Side-chain substitutions in an antibody Fv designed against a bacterial MarR-type protein

The target was a bacterial HTH marR-type domain-containing protein, with the sequence: MSSKQDPPIDYRALAEFRYQIRRFLRFSEQVAREASLEPQHYQLLLALKGLPEGRKATITELAERLQIQHHSAVELINRLVERDLVSKQRDMLDQRQVILSLTPRGEEVLQTLAAYHRAELQIIGPALVAALKAILTDSALATTLQESESHHKNMDQEDQVVQEDK

The starting binder was an antibody Fv, with the sequence: VH: QVQLVQSGAEVKKPGSSVKVSCKASGGTSNNYSISWVRQAPGQGLEYLGWIFLPLGLTKYNEKFKGRVTITADKSTSTAYMELSSLRSEDTAVYYCARHNLPSGGKEGDEYWGQGTMVTVSS VL: DVVMTQSPLSLPVTLGQPASISCRSSQSLLESSGFNNLYWFQQRPGQSPRRLIYKASNRASGVPDRFSGSGSGTDFTLKISRVEAEDVGVYYCMQRRHTPYTFGQGTKLEIK

This is the structural model for those sequences.
């Protein structure tokens, strides 16, 4: 019930946020193809290198990090093994599990491509942050003001209700 | 401002090999690919392959079945294309083209070399 | 290999008149991102090729606005709104969606 008085949707900020994300993803696709790679190759190498400490580099974990089906992760990983970018090993503690690691060539590829992505984010990142900040600040501020006024309404906002009233 | 200068014309006998160079000057970045394209006399354009200089990654047109090898030397900003087991049908002008990576939402610039005539004749 | 078919192959045009060149691809050039990996090149007599249009409809830097590209999927068109004397040459379409990259046969534009 409390959300009937939500602030107006800032369509311009939402659209700008998606636009800046699309620009970055398009850049990432172009860079991968110029490097003779599929876009998913870079994303898996990055996910593998960037796994949170304490997490095992299993196929299941990488499928979750990439938000893809398990069988898709298997196929992608096999292509990366064929390219000598990733290697498979049995888990020393559970030999039914496969543990993944970057090869020396995979590390080199990842480092090179990540540097390009970092450089591009320095160019487009401020606009992306500004768009996201506008969305979060406007919504949070408006909600806070509405809740403050609304809590006095049964006793309070009637008369003018809610200014908003309304 | 970027210029691609290719090596000079060559006359070769059937069965031999040729190696054409493509040197980039006038730029400050090595973040680009070099592709190779040929044009037989009076004919259209045919793609041979390309190399991404930062990583040395290549992709080839399978039509040439391993006769083409593309390499690069980042320290001299020079790409090379070697074509082996030459035939008379390989007589053509060979071009290199540079493809810069995109940046800041802009498509990367593209530059072409002047071409290198390779004549295969007995 | 993806076959790129241009028509016409020979295009005599009266100076100042429009010209149109068609290019068809045997496979779709449309990426999931919505871009078409179709390019147009001009080769003036005795010169290296020059990129005119990238991604089907975008003019390359320094290309006059009388050149425009359109189309999607398998059918593409290059238009010159008013042909000038310096437009004489051969025009190629090229796809960069599928390896190996391939060119059309070329269209020779001549002034009548």
């Amino acid at each position: 019930m409390s959300s009937k008085q939500d602030p107006p949707i800032d369509y311009r900020a939402l659209a700008e946020f998606r636009y800046q994300i699309r620009r970055f993803l398009r850049f990432s696709e172009q860079v991968a193809r110029e490097a003779s790679l599929e876009p998913q190759h870079y994303q898996l190498l990055l996910a593998l290198k960037g796994l949170p400490e304490g997490r095992k580099a299993t196929i299941t974990e990488l499928a979750e990090r990439l938000q893809i089906q398990h069988h898709s992760a298997v196929e992608l990983i096999n292509r990366l093994v064929e390219r000598d970018l990733v290697s498979k090993q049995r888990d020393m503690l559970d030999q039914r599990q496969v543990i993944l690691s970057l090869t020396p060539r995979g590390e080199e590829v990842l480092q090179t491509l990540a540097a390009y992505h970092r450089a591009e984010l320095q160019i487009i990142g401020p606009a992306l942050v500004a768009a996201l900040k506008a969305i979060l600040t406007d919504s949070a501020l408006a909600t806070t003001l509405q809740e403050s006024e609304s809590h006095h309404k049964n006793m309070d906002q009637e008369d003018q209700v809610v200014q908003e009233d309304k | 401002q970027v210029q691609l200068v290719q090596s000079g014309a060559e006359v070769k006998k059937p069965g031999s090999s040729v190696k054409v160079s493509c040197k980039a000057s006038g730029g400050t970045s090595n973040n680009y690919s070099i592709s190779w394209v040929r044009q037989a006399p009076g004919q259209g354009l045919e793609y041979l392959g390309w190399i991404f200089l930062p990583l040395g990654l290549t992709k080839y047109n399978e039509k040439f079945k391993g006769r083409v090898t593309i390499t690069a030397d980042k320290s001299t900003s020079t790409a090379y294309m070697e074509l082996s087991s030459l035939r008379s049908e390989d007589t053509a002008v060979y071009y290199c083209a540079r493809h810069n990576l995109p940046s800041g939402g802009k498509e990367g610039d593209e530059y072409w070399g002047q071409g290198t005539m390779v004549t295969v004749s007995s | 290999d993806v076959v790129m078919t241009q028509s016409p192959l020979s295009l005599p045009v009266t100076l100042g008149q429009p010209a149109s060149i068609s290019c068809r691809s045997s496979q779709s050039l449309l990426e999931s991102s919505g871009f078409n990996n179709l390019y147009w090149f001009q080769q003036r007599p005795g010169q290296s090729p020059r990129r005119l249009i990238y991604k089907a409809s975008n003019r390359a830097s320094g290309v006059p606005d009388r050149f425009s590209g359109s189309g999607s999927g398998t059918d593409f068109t290059l238009k010159i709104s008013r042909v000038e004397a310096e437009d004489v040459g051969v025009y190629y379409c090229m796809q960069r969606r599928h390896t190996p990259y391939t060119f059309g046969q070329g269209t020779k534009l001549e002034i009548k």

Heavy- and light-chain residues carry the prefixes H: and L:, target residues have no prefix, and numbering is sequential along each chain. Nothing was measured experimentally; all structures and binding effects were computed predictions.

The site was largely helical. In the starting model, the heavy chain covered a patch formed by Val31, Glu34, Ala35, Val109, Thr112 and Tyr116, while CDR-H3 extended to Gln30, Arg23 and Glu120. The light chain met the charged residues Arg26, Glu29, Arg33 and Glu34. Each design was made from and compared with the current lead, initially the starting Fv.

1. Leucine in place of H:Asn31, in CDR-H1, was predicted to weaken binding. The asparagine had rested against Tyr116 and formed a hydrogen bond with it. Leucine is similar in size but has no polar side-chain group, so loss of that bond was a plausible cause, although the new complex could not be modelled reliably.

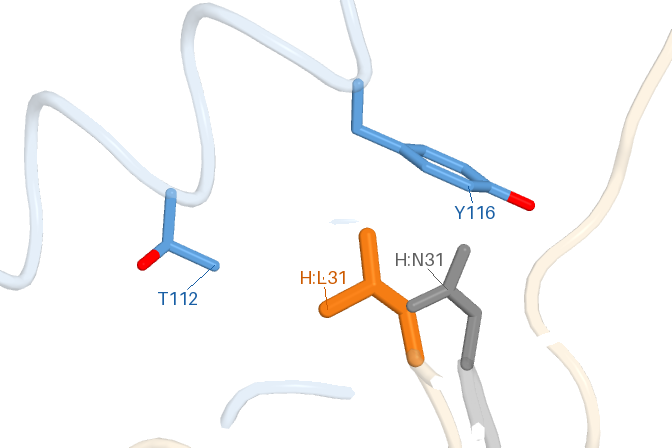
Leucine in place of H:Asn31 near Thr112 and Tyr116, with the old side chain gray, the new one orange and target residues blue. Each close-up shows one of several predicted models, with close polar atoms joined by dashes; only those that persist from model to model count as bonds in the text.

2. Arginine in place of H:Phe52 (CDR-H2), with serine in place of L:Glu31 (CDR-L1), was expected to reduce affinity greatly. The phenylalanine had lain against Glu34, Ala35 and Tyr116, while the glutamate had formed a salt bridge with Arg33 close to the like-charged Glu29. No dependable binding geometry emerged, and the cost could not be divided between the two substitutions.

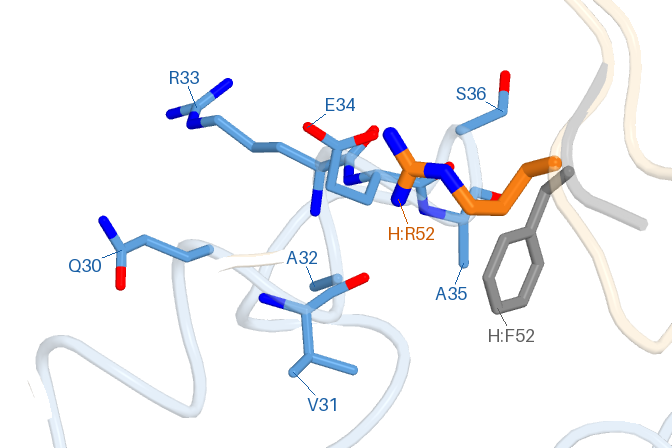
Arginine in place of H:Phe52, overlaid on the earlier design's pose, with target residues Gln30 to Ser36.

3. With proline in place of H:Phe52, the Fv was predicted to bind much more weakly. Its position on the target was uncertain, but proline probably could not span the surface from Ala35 to Tyr116 as the aromatic ring had, and it may also have distorted the loop.

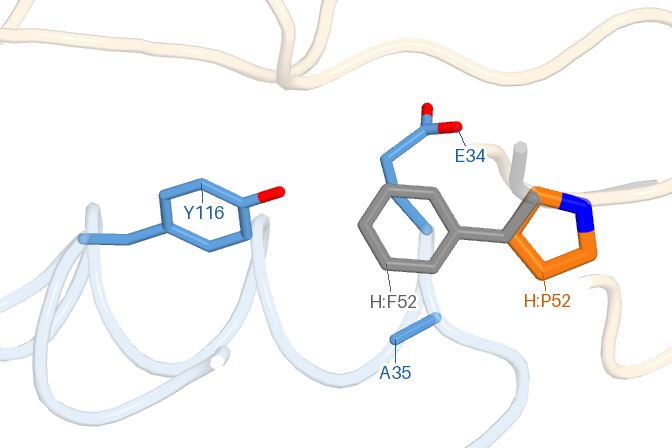
Proline in place of H:Phe52, overlaid on the earlier design's pose, with Glu34, Ala35 and Tyr116.

4. Tryptophan in place of L:Phe35, in CDR-L1, left predicted binding about the same and was not retained. Both rings lay against Arg26. Aromatic faces pair well with arginine, and the larger ring apparently added nothing useful.

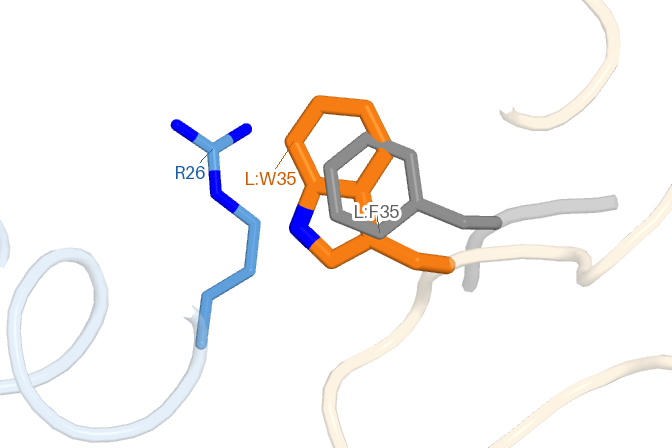
Tryptophan in place of L:Phe35, beside Arg26.

5. Arginine in place of H:His99, in CDR-H3, was predicted to strengthen binding. Histidine had only grazed Glu34, whereas arginine formed a salt bridge with it. Greater reach and a dependable positive charge probably suited this carboxylate better. This design became the current lead.

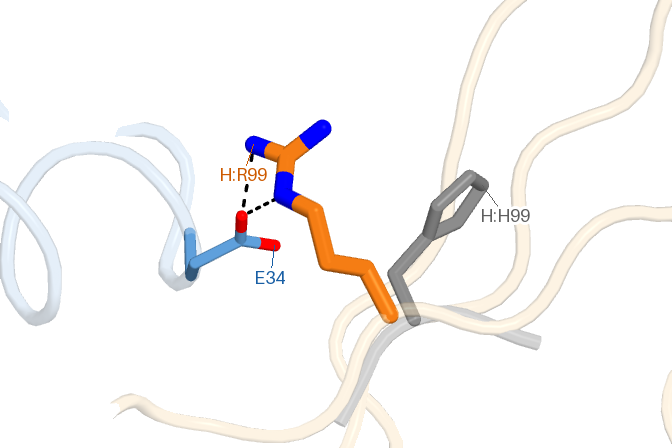
Arginine in place of H:His99, beside Glu34.

6. Arginine in place of H:Ser33 (CDR-H1) and phenylalanine in place of H:Leu55 (CDR-H2) were together predicted to weaken binding greatly. The serine had hydrogen-bonded to Glu34. The leucine had nestled against Glu108, Val109 and Thr112, with its backbone hydrogen-bonded to Arg105. Either bulkier residue might have crowded the interface, but there was no trustworthy model to show this.

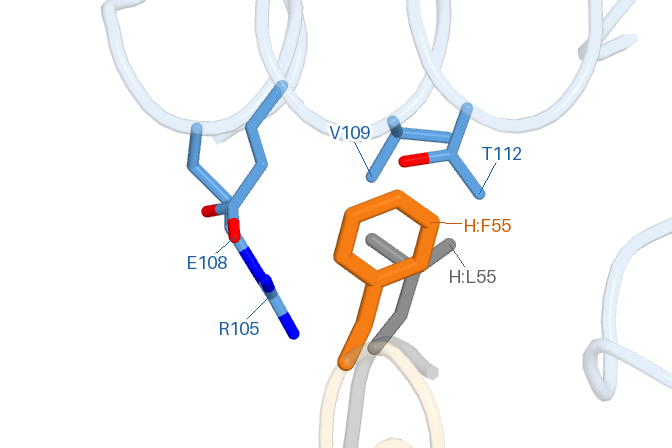
Phenylalanine in place of H:Leu55, overlaid on the earlier design's pose, with Arg105, Glu108, Val109 and Thr112.

7. A design with lysine in place of H:Phe52 and arginine in place of H:Leu55 was predicted to bind far more weakly. It could not be placed with confidence. The original residues had covered nonpolar surface around Ala35 and Val109, where burying charges would probably be costly despite the nearby Glu34 and Glu108. Neither substitution was tested alone.

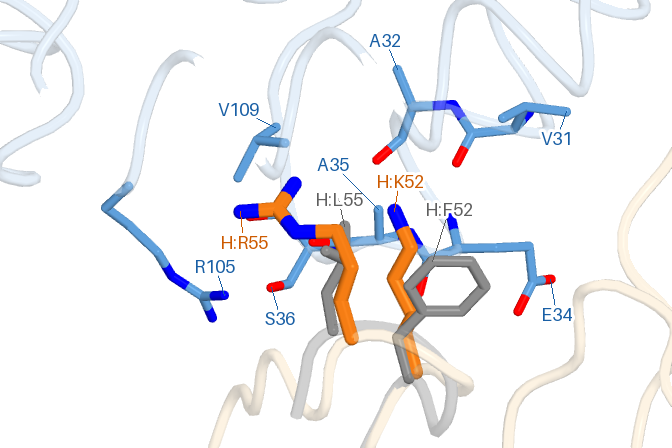
Lysine in place of H:Phe52 and arginine in place of H:Leu55, overlaid on the earlier design's pose, with Glu34, Ala35, Arg105 and Val109.

8. Leucine in place of H:Asn31, now alongside H:Arg99, was expected to reduce affinity sharply. Again the bound arrangement was unresolved. The added salt bridge to Glu34 apparently could not make up for losing the asparagine's polar contact with Tyr116.

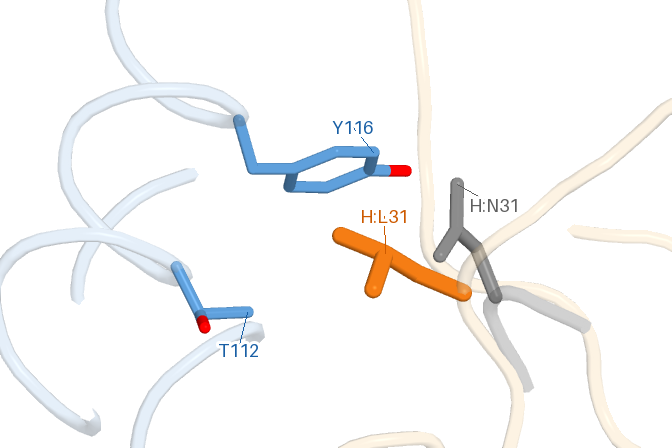
Leucine in place of H:Asn31, with Thr112 and Tyr116.

9. Tyrosine in place of H:Phe52 was predicted to weaken binding greatly. The ring still met Glu34 and Ala35 but no longer Tyr116. H:Leu101 also lost Tyr116, and H:Pro102 lost Phe27 and Val31. A new contact between H:Leu55 and Leu113 and a hydrogen bond from H:Ser103 to Glu120 did not compensate. The fit seemed too close to accept even a hydroxyl without disturbing neighbouring residues.

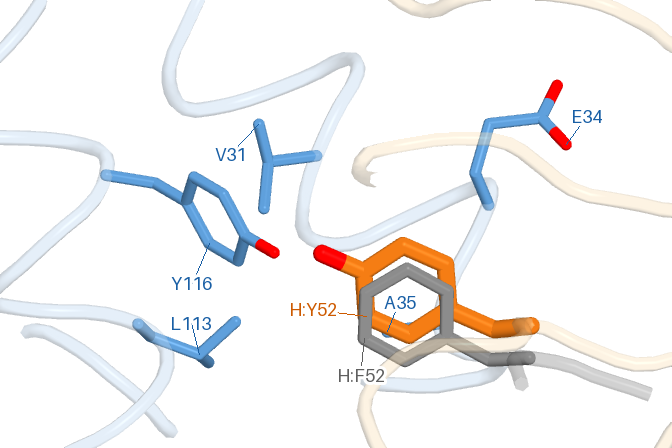
Tyrosine in place of H:Phe52, with Val31, Glu34, Ala35, Leu113 and Tyr116.

10. With alanine in place of H:Pro54 (CDR-H2) and threonine in place of H:Ser103 (CDR-H3), expected affinity was essentially unchanged. In the current lead the proline had only brushed Thr112 and Tyr116, and alanine kept a light contact with the latter. Threonine, like serine, skimmed Glu120 and Ile123. Although H:Phe52 lost contact with Glu34, both substituted positions appeared peripheral. The pair was not kept.

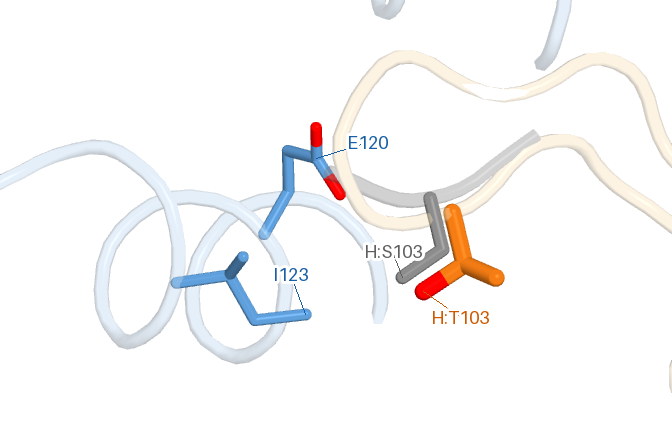
Threonine in place of H:Ser103, near Glu120 and Ile123.

11. Threonine in place of H:Leu57 (CDR-H2), with glycine in place of L:Lys55 (CDR-L2), was expected to enhance affinity. The leucine had rested on Ala35, whereas threonine only grazed Ala35 and Arg105. The lysine had scarcely reached Gln30, and glycine made no persistent contact. Elsewhere, the backbone of L:Ser33 gained a hydrogen bond to Glu29, and H:Pro102 lost Val31. Smaller residues may have let the loops settle differently, but the contacts did not clearly explain the gain or assign it to either substitution. Both were carried forward in the current lead.

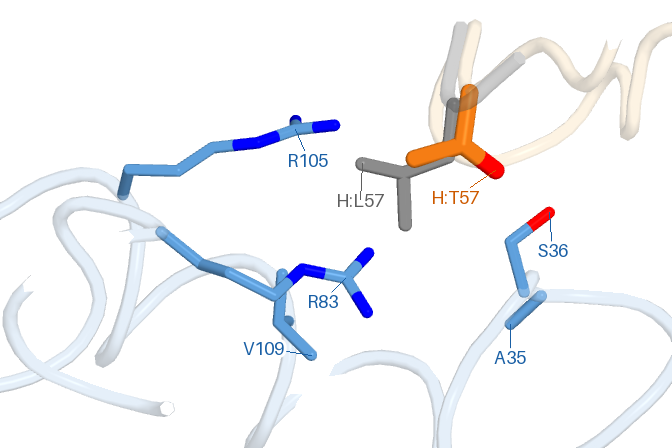
Threonine in place of H:Leu57, with Ala35, Ser36, Arg83, Arg105 and Val109.

12. With leucine in place of H:Pro102, in CDR-H3, the Fv was predicted to bind more weakly. Leucine kept the contacts with Phe27 and Gln30, reached Arg26 and made a backbone hydrogen bond to Gln30, while H:Trp50 gained packing against Glu34. However, H:Glu107 lost its hydrogen bond to Gln30. That loss, or the loss of proline's rigidity, may have outweighed the added contacts.

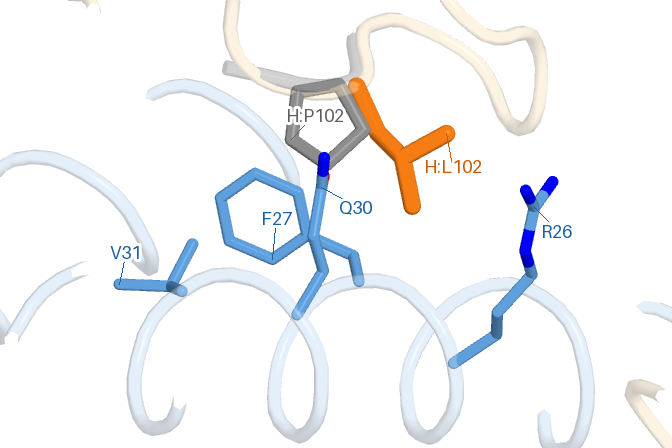
Leucine in place of H:Pro102, with Arg26, Phe27, Gln30 and Val31.

13. Arginine in place of H:Ser103 and aspartate in place of H:Glu107, both in CDR-H3, made little difference to predicted binding. Arginine lay more fully against Ile123 than serine had but formed no salt bridge with Glu120. Aspartate preserved the hydrogen bond to Gln30, suggesting that a shorter acid could serve. The current lead was retained.

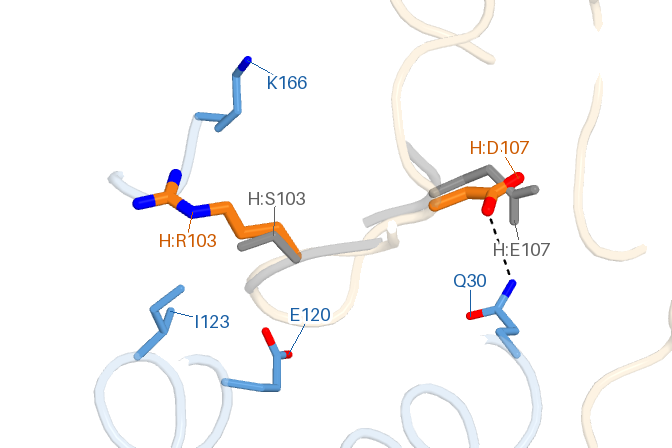
Arginine in place of H:Ser103 and aspartate in place of H:Glu107, with Gln30, Glu120 and Ile123.

14. Isoleucine in place of H:Leu101, in CDR-H3, was expected to leave affinity much as it was. It kept the contact with Tyr116 and gave up that with Glu34, while H:Pro102 regained Val31. The two isomers seemed to offer comparable packing, and leucine stayed.

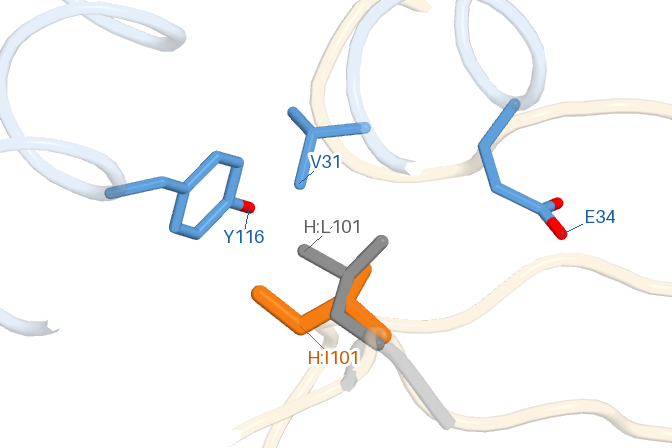
Isoleucine in place of H:Leu101, with Val31, Glu34 and Tyr116.

15. A design with aspartate in place of L:Glu31 was predicted to bind about as tightly as the current lead. Aspartate kept the salt bridge with Arg33 and now touched the like-charged Glu29. L:Asn37 gained a hydrogen bond to Arg33, while those from L:Ser33 to Glu29 and from the H:Gly105 backbone to Glu120 disappeared. These changes apparently balanced, and the substitution was not adopted.

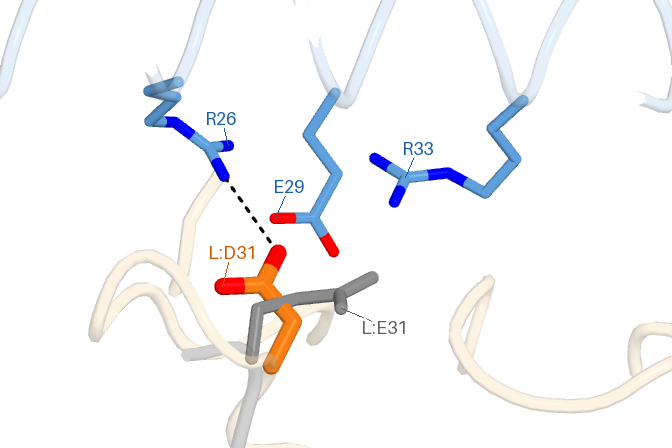
Aspartate in place of L:Glu31, with Arg26, Glu29 and Arg33.

16. Asparagine in place of H:Pro102, with aspartate in place of L:Glu31, was expected to reduce affinity. Asparagine stayed against Gln30 but lost Phe27, and the aspartate this time made no salt bridge with Arg33. The backbones of H:Asn100 and H:Asn102 gained hydrogen bonds to Gln30, but H:Glu107 lost its bond to Gln30, L:Ser33 its backbone bond to Glu29, and H:Phe52 its contact with Tyr116. Because the aspartate alone had been neutral, removing proline was the likelier cause, though a joint effect remained possible.

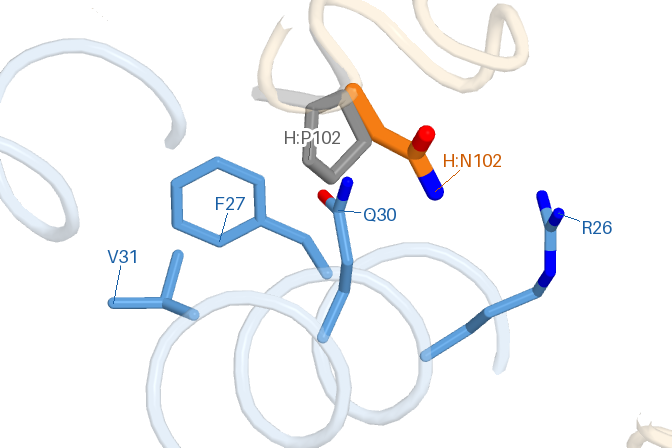
Asparagine in place of H:Pro102, with Arg26, Phe27, Gln30 and Val31.

17. Histidine in place of H:Leu55 and methionine in place of H:Leu101 were together predicted to weaken binding greatly. Histidine retained Thr112 but lost Glu108, Val109 and the backbone hydrogen bond to Arg105. Methionine kept Glu34 and exchanged Tyr116 for Val31, while H:Lys59 gained contact with Ser36. Poorer packing along the helix from Arg105 to Tyr116 was a plausible cause, to which either substitution could have contributed.

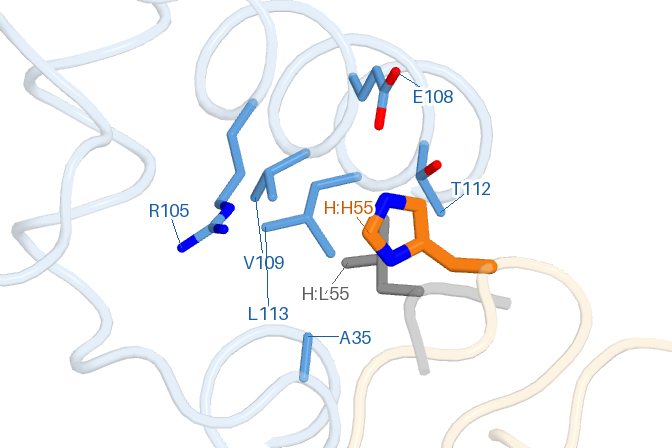
Histidine in place of H:Leu55, with Arg105, Glu108, Val109 and Thr112.

The best overall was design 11, with arginine in place of H:His99, threonine in place of H:Leu57 and glycine in place of L:Lys55. It was predicted to bind much more tightly than the starting Fv, and its interface was modelled with moderate confidence.

Its sequence was: VH: QVQLVQSGAEVKKPGSSVKVSCKASGGTSNNYSISWVRQAPGQGLEYLGWIFLPLGTTKYNEKFKGRVTITADKSTSTAYMELSSLRSEDTAVYYCARRNLPSGGKEGDEYWGQGTMVTVSS VL: DVVMTQSPLSLPVTLGQPASISCRSSQSLLESSGFNNLYWFQQRPGQSPRRLIYGASNRASGVPDRFSGSGSGTDFTLKISRVEAEDVGVYYCMQRRHTPYTFGQGTKLEIK

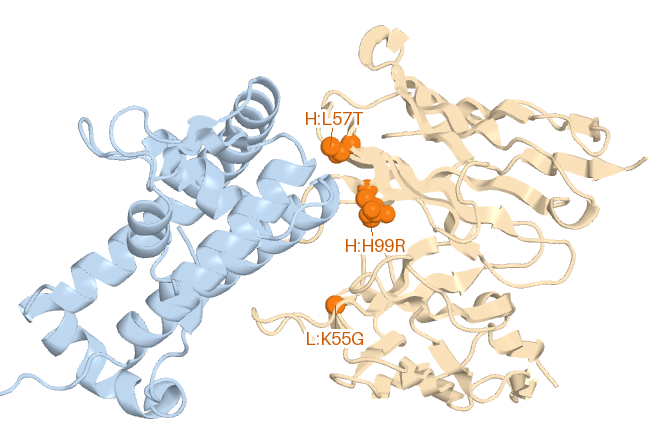
The whole final complex, with the target pale blue, the binder pale orange and side chains that differ from the start shown as orange spheres.

Taken together, the predictions favored a closely fitted nonpolar core, with phenylalanine at H:52 against Ala35 and Tyr116, leucine at H:55 against Val109 and Thr112, and leucine or isoleucine at H:101 against Tyr116. Around it they favored arginine at H:99 to pair with Glu34, asparagine at H:31 to bond with Tyr116, and proline at H:102 beside Phe27 and Gln30. A small serine at H:33 also bonded to Glu34, although this position and H:55 were only changed in paired substitutions.

At the margins, the predictions accepted either phenylalanine or tryptophan at L:35 for Arg26, and either acid at L:31 for Arg33 and at H:107 for Gln30. They favored the smaller threonine at H:57 and glycine at L:55 as a pair. They disfavored designs that brought charge or added polarity into the core, even a single hydroxyl at H:52, as well as those that put leucine at H:31 or gave up the proline at H:102.